# Side-chain swaps in a minibinder against a streptococcal DUF5067 protein

The target is a DUF5067 domain-containing protein from Streptococcus, possibly just one domain of it.

Target sequence: MKKMLLGGVLFISATTLVACSKSSDEETTTTSIEIIKESSSSKEETSHNLSFDESYTFTEADMHVTGYESTGLKMTIQKPVIDENIDLKEGYPEEEYSKFEGKKALVVTTIVENTSSDYIDLGGWTVLDSEGKTLDYTFTNVSTQPVDGLTSGQKATIVDVYLLSDDNPVTVSYENATWK

The site consists mostly of loops, with exposed backbone, aromatic rings and charged side chains. The binder was a helical protein of 75 residues.

Starting binder: GSPESDDEKKELYYEYIKFEIIHFARHFHGIPGSVVEEPLEEAAEMLQPAENPEESFSEILEEIKERIEELREER

Modelled complex:
């Protein structure tokens, strides 16, 4: 039950995830990326594949797929950058140092804007490595303060740092949108 | 060195615990940071009396992550 804690609602247990992943009946043959390539007759998309630095504004159709009330949220995820100048251990006691072994600081900068007239809660986004595993995050001196949500017209830049074990590309997802 | 009083270390470590926990909750559970207010008060209460704040950091962080996972499961 986190529902009362969240107020907006949405989690969780049942994320209607099964319902969110609809159907192929109306899907074209090429569902994902290539549908975007230029056929202008895409119908309802259940997921969105973007390149880093592209902006996407979530719609009511997305809310019908995901169950999240993010209509009007504009999100831009910049290409992640490995920053060798960040000292991952800074500020942590030595007992924590082992979690940083073999890791590089991957900086992910996200710009969010609430273009709607309603308050929009922000949830978490997911960063996956090339094997599909979720990256751990850490707090650093470049990390921004948490942003729980945005009032109408509010815009924020969010900087988070993730622990990356290799040099392979990552993907970043929020709700039904994925940047790569 | 740069010796800091125990109170200054506790403030620094609390700030790091706070940001780690808010991000942990948001990243893995999709929970807004406001959901973690009570766990963060618990963290402060555990850190305040600590004689060795550096040793308490990891123990507190782990315990609060477990608490957040319990809150997630109570739905």
């Amino acid at each position: 039950m986190k529902k009362m804690l969240l107020g907006g609602v949405l989690f969780i247990s049942a994320t209607t995830l099964v319902a969110c992943s609809k159907s192929s009946d109306e899907e074209t043959t090429t569902t994902s990326i290539e549908i975007i390539k230029e056929s202008s007759s895409s119908k309802e998309e259940t997921s969105h594949n973007l390149s880093f630095d592209e902006s996407y504004t979530f719609t009511e159709a997305d809310m019908h797929v995901t169950g999240y009330e993010s209509t009007g949220l504009k999100m831009t995820i910049q290409k992640p950058v490995i920053d060798e100048n960040i000292d991952l251990k800074e500020g942590y006691p030595e007992e924590e140092y082992s979690k940083f072994e073999g890791k590089k600081a991957l900086v992910v900068t996200t710009i969010v804007e609430n273009t709607s007239s309603d308050y929009i809660d922000l949830g978490g986004w997911t960063v996956l490595d090339s094997e599909g595993k979720t990256l751990d995050y850490t707090f650093t001196n470049v990390s921004t303060q948490p942003v729980d949500g945005l009032t109408s017209g509010q815009k924020a830049t969010i900087v988070d740092v993730y622990l990356l074990s290799d040099d392979n590309p990552v993907t970043v997802s929020y709700e039904n949108a994925t940047w790569k | 060195g740069s010796p800091e009083s125990d109170d200054e270390k506790k403030e620094l470590y609390y700030e790091y615990i706070k940001f780690e926990i808010i991000h942990f909750a948001r990243h893995f559970h999709g929970i807004p940071g406001s959901v973690v207010e009570e766990p963060l008060e618990e963290a402060a209460e555990m850190l305040q009396p600590a004689e060795n704040p550096e040793e308490s950091f990891s123990e507190i962080l782990e315990e609060i992550k477990e608490r957040i996972e319990e809150l997630r499961e109570e739905r």

Binder helix 1 lay along target Tyr92, Tyr137, Phe139 and Pro146, while helix 3 met target Pro93 and Glu96. All structures and binding effects described here were computed rather than measured. Each trial was compared with the template, the best design up to that point. Swaps always refer to the binder.

## Trial 1: H23V/L71H

Binder His23 lay against target Tyr137 and Asp160, hydrogen-bonding to the latter; Leu71 had no lasting contact. The pair was predicted to diminish binding. No reliable complex emerged. Valine cannot supply histidine's hydrogen bond, although L71H may also have contributed.

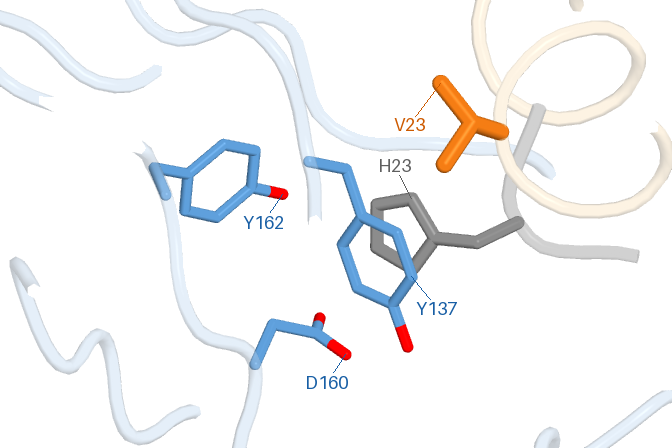
H23V near target Tyr137, Asp160 and Tyr162, with the old side chain gray, the new one orange and target residues blue. Each close-up shows one of several predicted models, with close polar atoms joined by dashes; the text follows the consensus of the predictions, so the two can differ.

## Trial 2: R72Q/R75V

Neither of these C-terminal binder arginines held onto the target. Replacing them left predicted binding about the same, and the template stayed. The binder shifted somewhat, but the new residues also made no stable contact, suggesting that these positions mattered little.

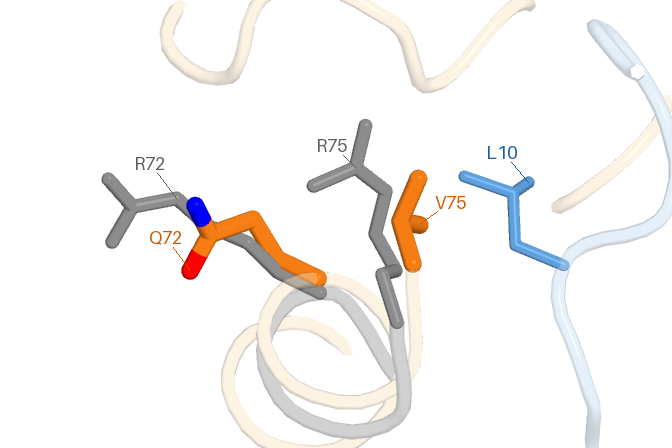
R72Q/R75V with target Leu10, the old binder laid onto the new pose.

## Trial 3: Y13W/I22F

Binder Tyr13 rested on target Pro93, and Ile22 on target Pro146. The variant was a poorer predicted binder. Its placement was uncertain; either larger side chain may have crowded its proline partner.

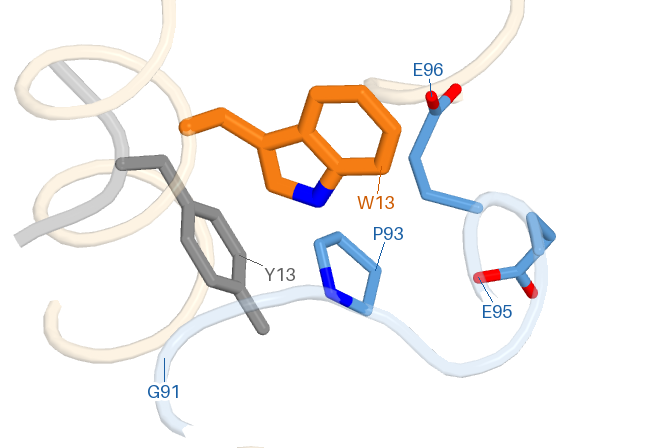
Y13W near target Gly91, Pro93, Glu95 and Glu96.

## Trial 4: G30W/S58K

Binder Gly30 sat in a loop without a regular partner, while Ser58 hydrogen-bonded to target Glu96. The result was a predicted loss, with no dependable pose. Tryptophan may have strained the loop, or lysine may have been too long to replace serine's close hydrogen bond.

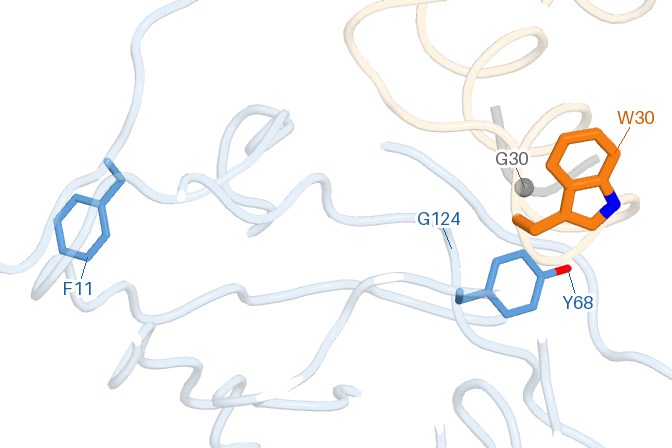
G30W near target Phe11, Tyr68 and Gly124.

## Trial 5: P32E/L71Q

Binder Pro32 grazed target Leu122, and Leu71 stood clear of the interface. The variant was predicted to bind more weakly and could not be placed with confidence. So little contact does not explain the loss; the binder's own fold may have suffered.

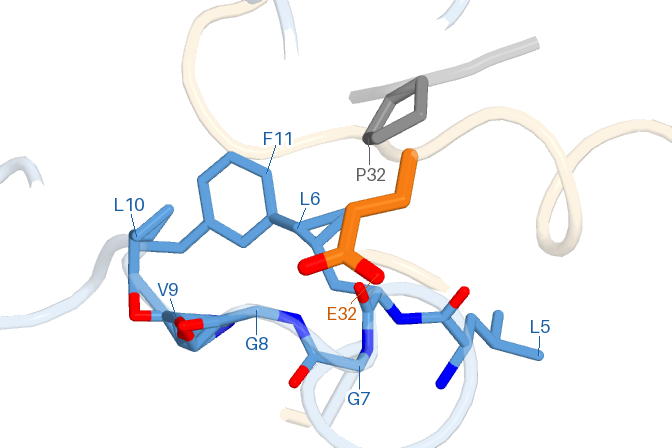
P32E with target residues Leu5 through Phe11, the variant laid onto the earlier pose.

## Trial 6: F19H/F24R

Binder Phe19 lay against target Phe139 and Pro146, and Phe24 shared a backbone hydrogen bond with target Tyr137. Together the swaps were predicted to diminish binding. No clear pose remained, perhaps because polar side chains packed less well against the target or within the binder.

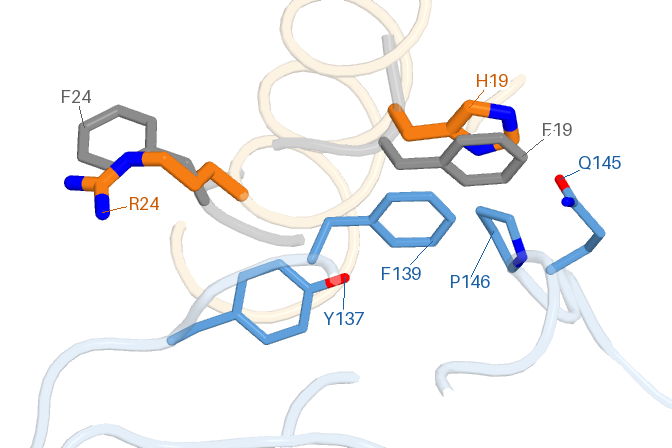
F19H/F24R near target Tyr137, Phe139, Gln145 and Pro146.

## Trial 7: I21E/E70I/L71M/E73N

None of these binder residues touched the target consistently. The variant was a poorer predicted binder, without a trustworthy pose. The contacts offer no explanation, though a charge replacing Ile21 could have disturbed packing between helices.

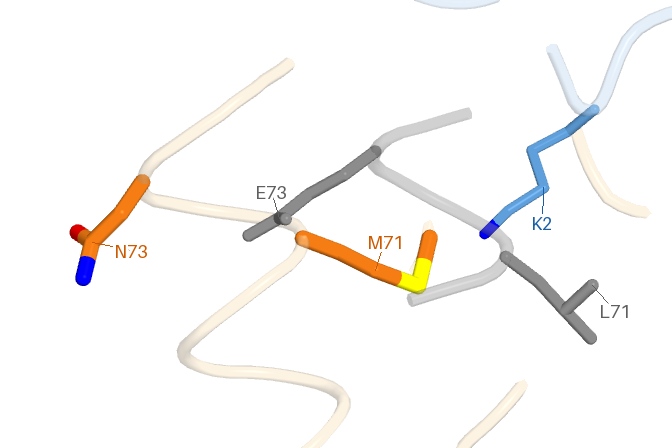
L71M/E73N with target Lys2, the variant laid onto the earlier pose.

## Trial 8: Y16I/R26K

Binder Tyr16 rested on target Gly91, Tyr92 and Phe139, while Arg26 lay along target Gly123 and Gly124. The pair gave a large predicted gain and became the template.

Ile16 kept the same partners with less bulk. Lys26 added hydrogen bonds to the backbone of target Leu122, Gly124 and Val147, the Gly124 bond through its own backbone. As the pose adjusted, binder His23 bonded to target Tyr162. Lysine's compact charged tip plausibly suited the loop carbonyls, but either swap could have driven the gain.

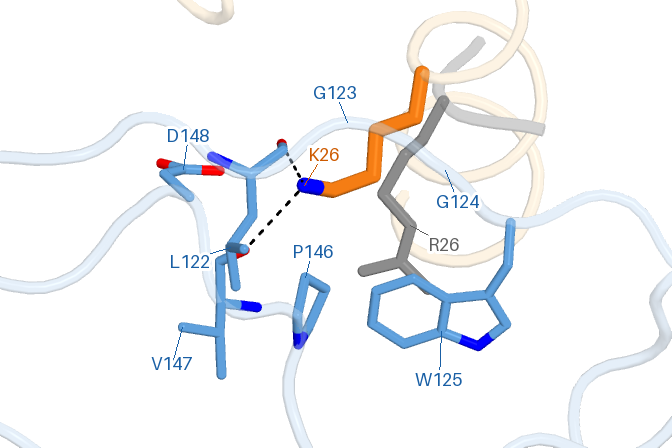
R26K near target Leu122 through Trp125 and Pro146 through Asp148.

## Trial 9: F19N/K26R/H29R/E54D

Binder Phe19 covered target Phe139 and Thr144 through Pro146, and Lys26 held the loop backbone. His29 leaned on target Tyr68, while Glu54 brushed target Pro93 and Glu95. Predicted binding was essentially unchanged, so the template stayed.

Arg29 formed a salt bridge with target Glu175 and hydrogen bonds to Tyr174 and the Asp121 backbone. However, Arg26 lacked the bond to target Leu122, and Asn19 covered less surface. Gains and losses may have cancelled.

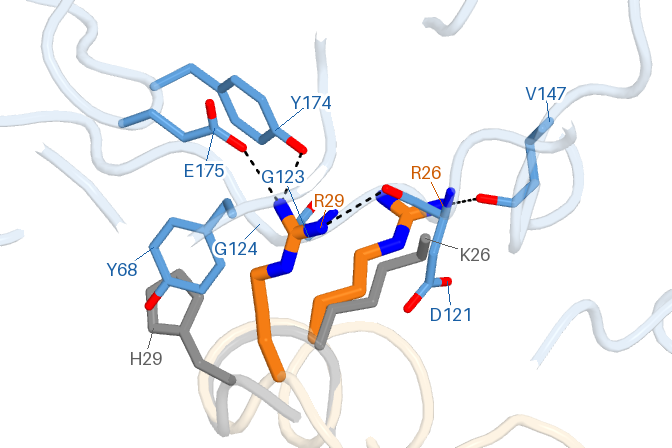
K26R/H29R near target Tyr68, Asp121, Val147, Tyr174 and Glu175, the old binder laid onto the new pose.

## Trial 10: E15T/F19H/H29R/E69Q

Binder Glu15 and Glu69 had no persistent partners; Phe19 still covered target Phe139 and Pro146, and His29 touched target Tyr68. This combination was predicted to boost binding and was carried forward.

Thr15 joined His19 against target Phe139. Arg29 again reached target Tyr174 and Glu175, this time with Lys26 retained. Both added packing and charge pairing may have helped. The tolerance of His19 also cast suspicion on F24R in trial 6, although the templates differed.

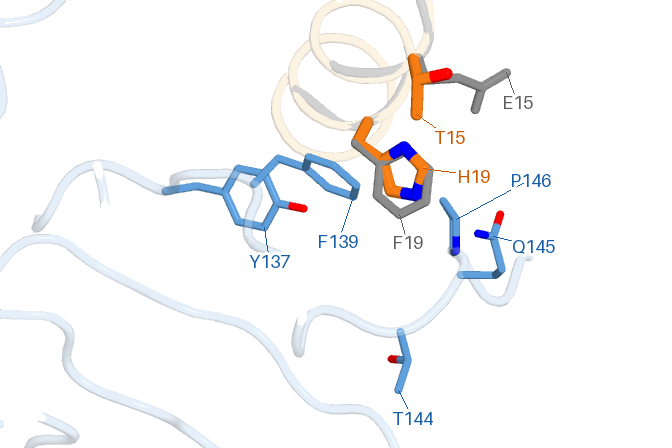
F19H/E15T near target Tyr137, Phe139, Thr144, Gln145 and Pro146.

## Trial 11: H27V/E55K

Binder His27 hydrogen-bonded to the backbone of target Trp125, and Glu55 just reached target Glu95. The variant was predicted to bind more weakly. Val27 merely rested on target Gly124, and Lys55 formed no salt bridge despite its complementary charge. The lost hydrogen bond was one possible cause, the charge reversal another.

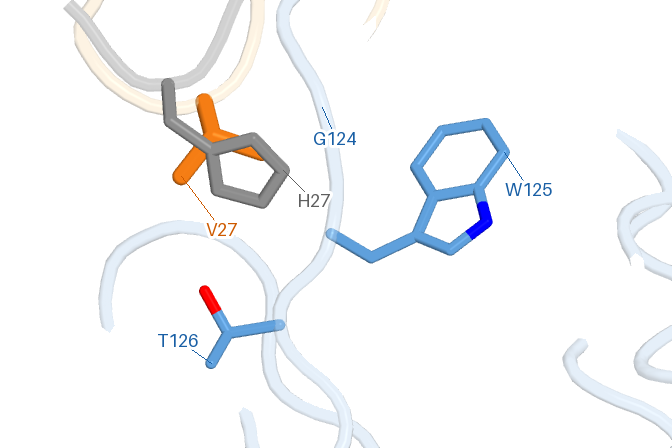
H27V near target Gly124, Trp125 and Thr126.

## Trial 12: L12T/H27V

Binder Leu12 touched target Gly91, and His27 retained its bond to target Trp125. The swaps made little predicted difference and were not kept. In a shifted pose, Thr12 still met Gly91, while Val27 lost contact. The His27 bond therefore seemed dispensable, pointing to E55K in trial 11, unless L12T compensated here.

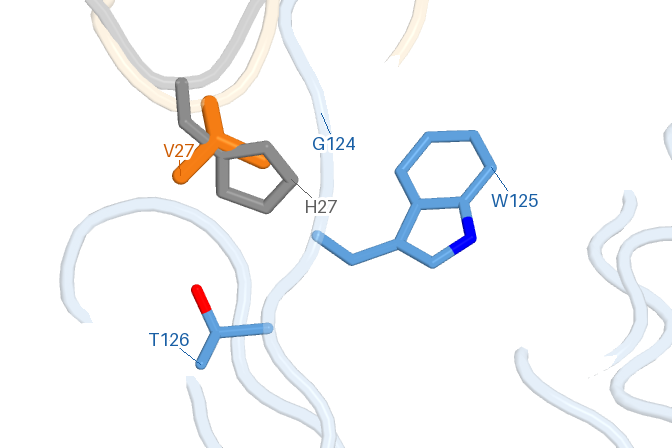
H27V beside target Gly124, Trp125 and Thr126.

## Trial 13: P3E/G33K

Neither binder Pro3, near the N-terminus, nor Gly33, in helix 2, engaged the target. The variant was predicted to bind more tightly and became the template.

Lys33 formed a salt bridge with target Asp148, and binder Arg29 added a salt bridge and a backbone hydrogen bond to target Asp121. Glu3 made no contact, so better charge pairing with this acidic region was the likelier, though untested, explanation.

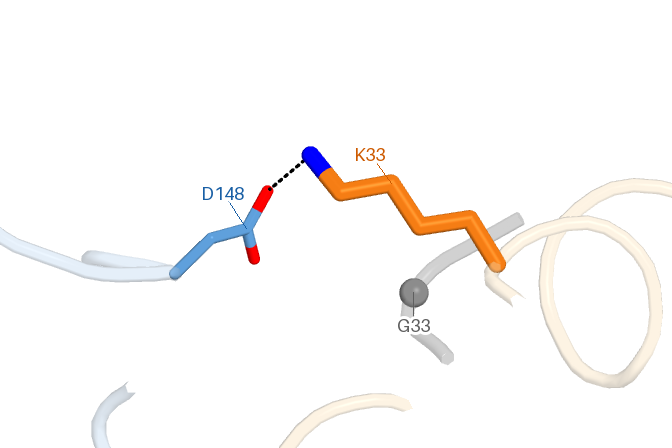
G33K near target Asp148.

## Trial 14: I16L/H23F/R29M/F57L

Binder Ile16 and Phe57 packed around target Tyr92, His23 bonded to target Tyr162, and Arg29 bridged target Asp121 and Glu175. The outcome was a large predicted loss.

Met29 still lay on target Tyr68 and Gly123 but made no polar bonds, and Phe23 could not bond to Tyr162. Leu16 lost target Gly91, and Leu57 lost Tyr92. Hydrophobic contact apparently could not replace the polar network, though the blame could not be divided.

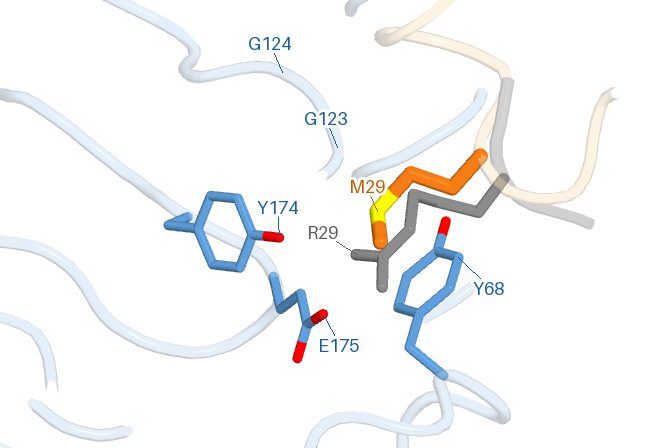
R29M near target Tyr68, Gly123, Gly124, Tyr174 and Glu175, the old binder laid onto the new pose.

## Trial 15: Y13H/R29E

Binder Tyr13 rested on target Pro93, while Arg29 paired with target Asp121 and Glu175. The variant was a much poorer predicted binder. His13 preserved the proline contact, whereas Glu29 lost every partner. Repulsion from the target's carboxylates was a probable contributor.

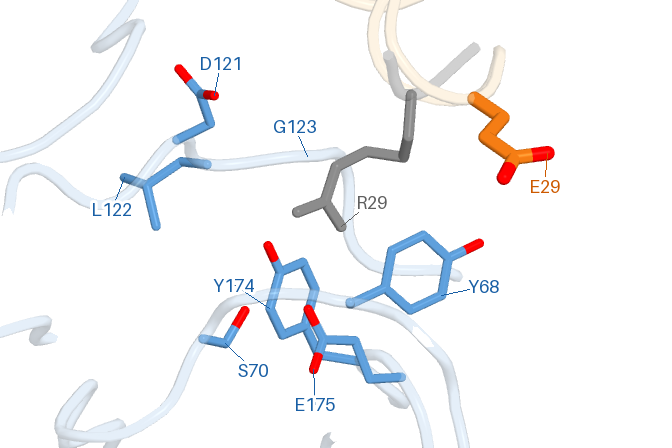
R29E near target Tyr68, Asp121, Tyr174 and Glu175.

## Trial 16: E54S/K65D

Both positions lay in binder helix 3, where Glu54 skimmed target Pro93 and Glu95 and Lys65 had no target partner. The swaps were predicted to diminish binding sharply.

Neither new residue engaged the target, but the binder moved, and its Phe57 left target Tyr92, Pro93 and Glu96. The effect was presumably indirect, perhaps through the stability or position of helix 3.

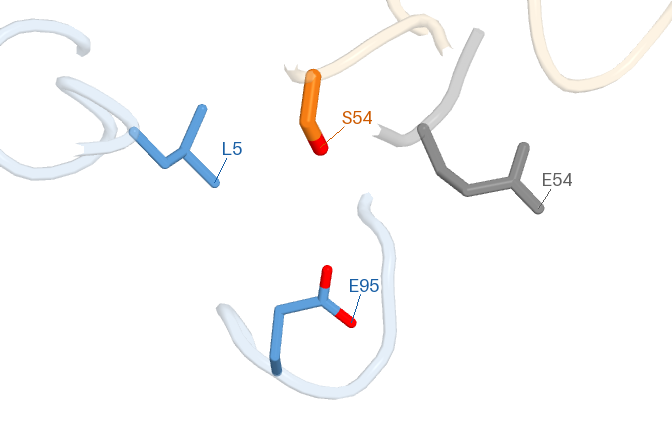
E54S with target Leu5 and Glu95, the old binder laid onto the new pose.

## Trial 17: L12Y/R29F/E54N/E55V

Binder Leu12 touched target Gly91, Arg29 held its salt bridges, and Glu54 and Glu55 lay at the fringe near target Glu95. The variant was predicted to bind far more weakly.

It adopted a different pose, in which Tyr12 met target Glu90 and Gly91 but the other new residues touched nothing steadily. Losing arginine's charge pairing may again have mattered, alongside the changes to helix 3.

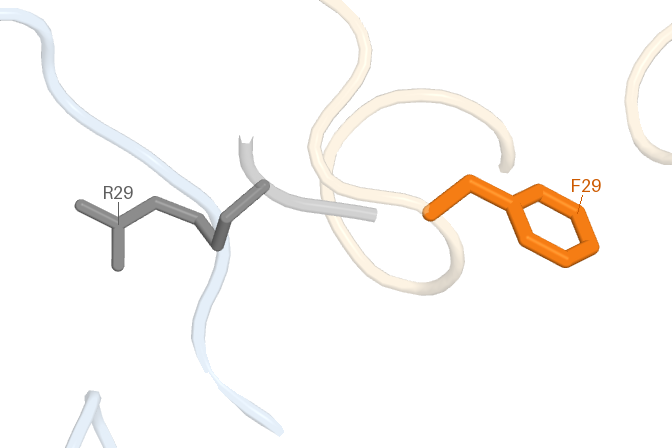
R29F, with the old binder laid onto the new pose and no target residue close enough to draw.

## The final design

The best design came from trial 13 and carried P3E/E15T/Y16I/F19H/R26K/H29R/G33K/E69Q. It was predicted to bind far more tightly than the starting binder, with a confidently modelled interface.

Final binder: GSEESDDEKKELYYTIIKHEIIHFAKHFRGIPKSVVEEPLEEAAEMLQPAENPEESFSEILEEIKERIQELREER

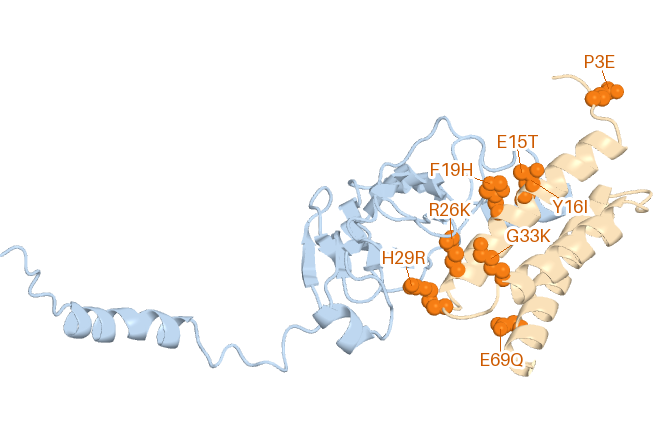
The final complex, with the target pale blue, the binder pale orange and side chains that differ from the start as orange spheres.

## What this target wants from a binder

The predictions favored positive side chains facing the target's acidic loops and exposed backbone: binder Lys26 at Leu122 and Val147, Arg29 at Asp121 and Glu175, and Lys33 at Asp148. They also favored compact packing around target Phe139 by binder Thr15, Ile16 and His19.

Other binder contacts persisted from the start. Tyr13 and Ile22 covered the target's prolines, Glu20 paired with target Tyr92 and Lys99, and His23 supplied a ring able to hydrogen-bond. In helix 3, Phe57 packed beside target Pro93, with the small, polar Ser58 bonding to target Glu96.

Because swaps came in groups, the warnings are tentative. The predictions argued against acidic or hydrophobic residues at binder position 29, nonpolar ones at 23, and added bulk at 13 and 22 together. They also favored leaving Glu54, Glu55 and Lys65 in place, since residues with little or no target contact may still support the binding pose.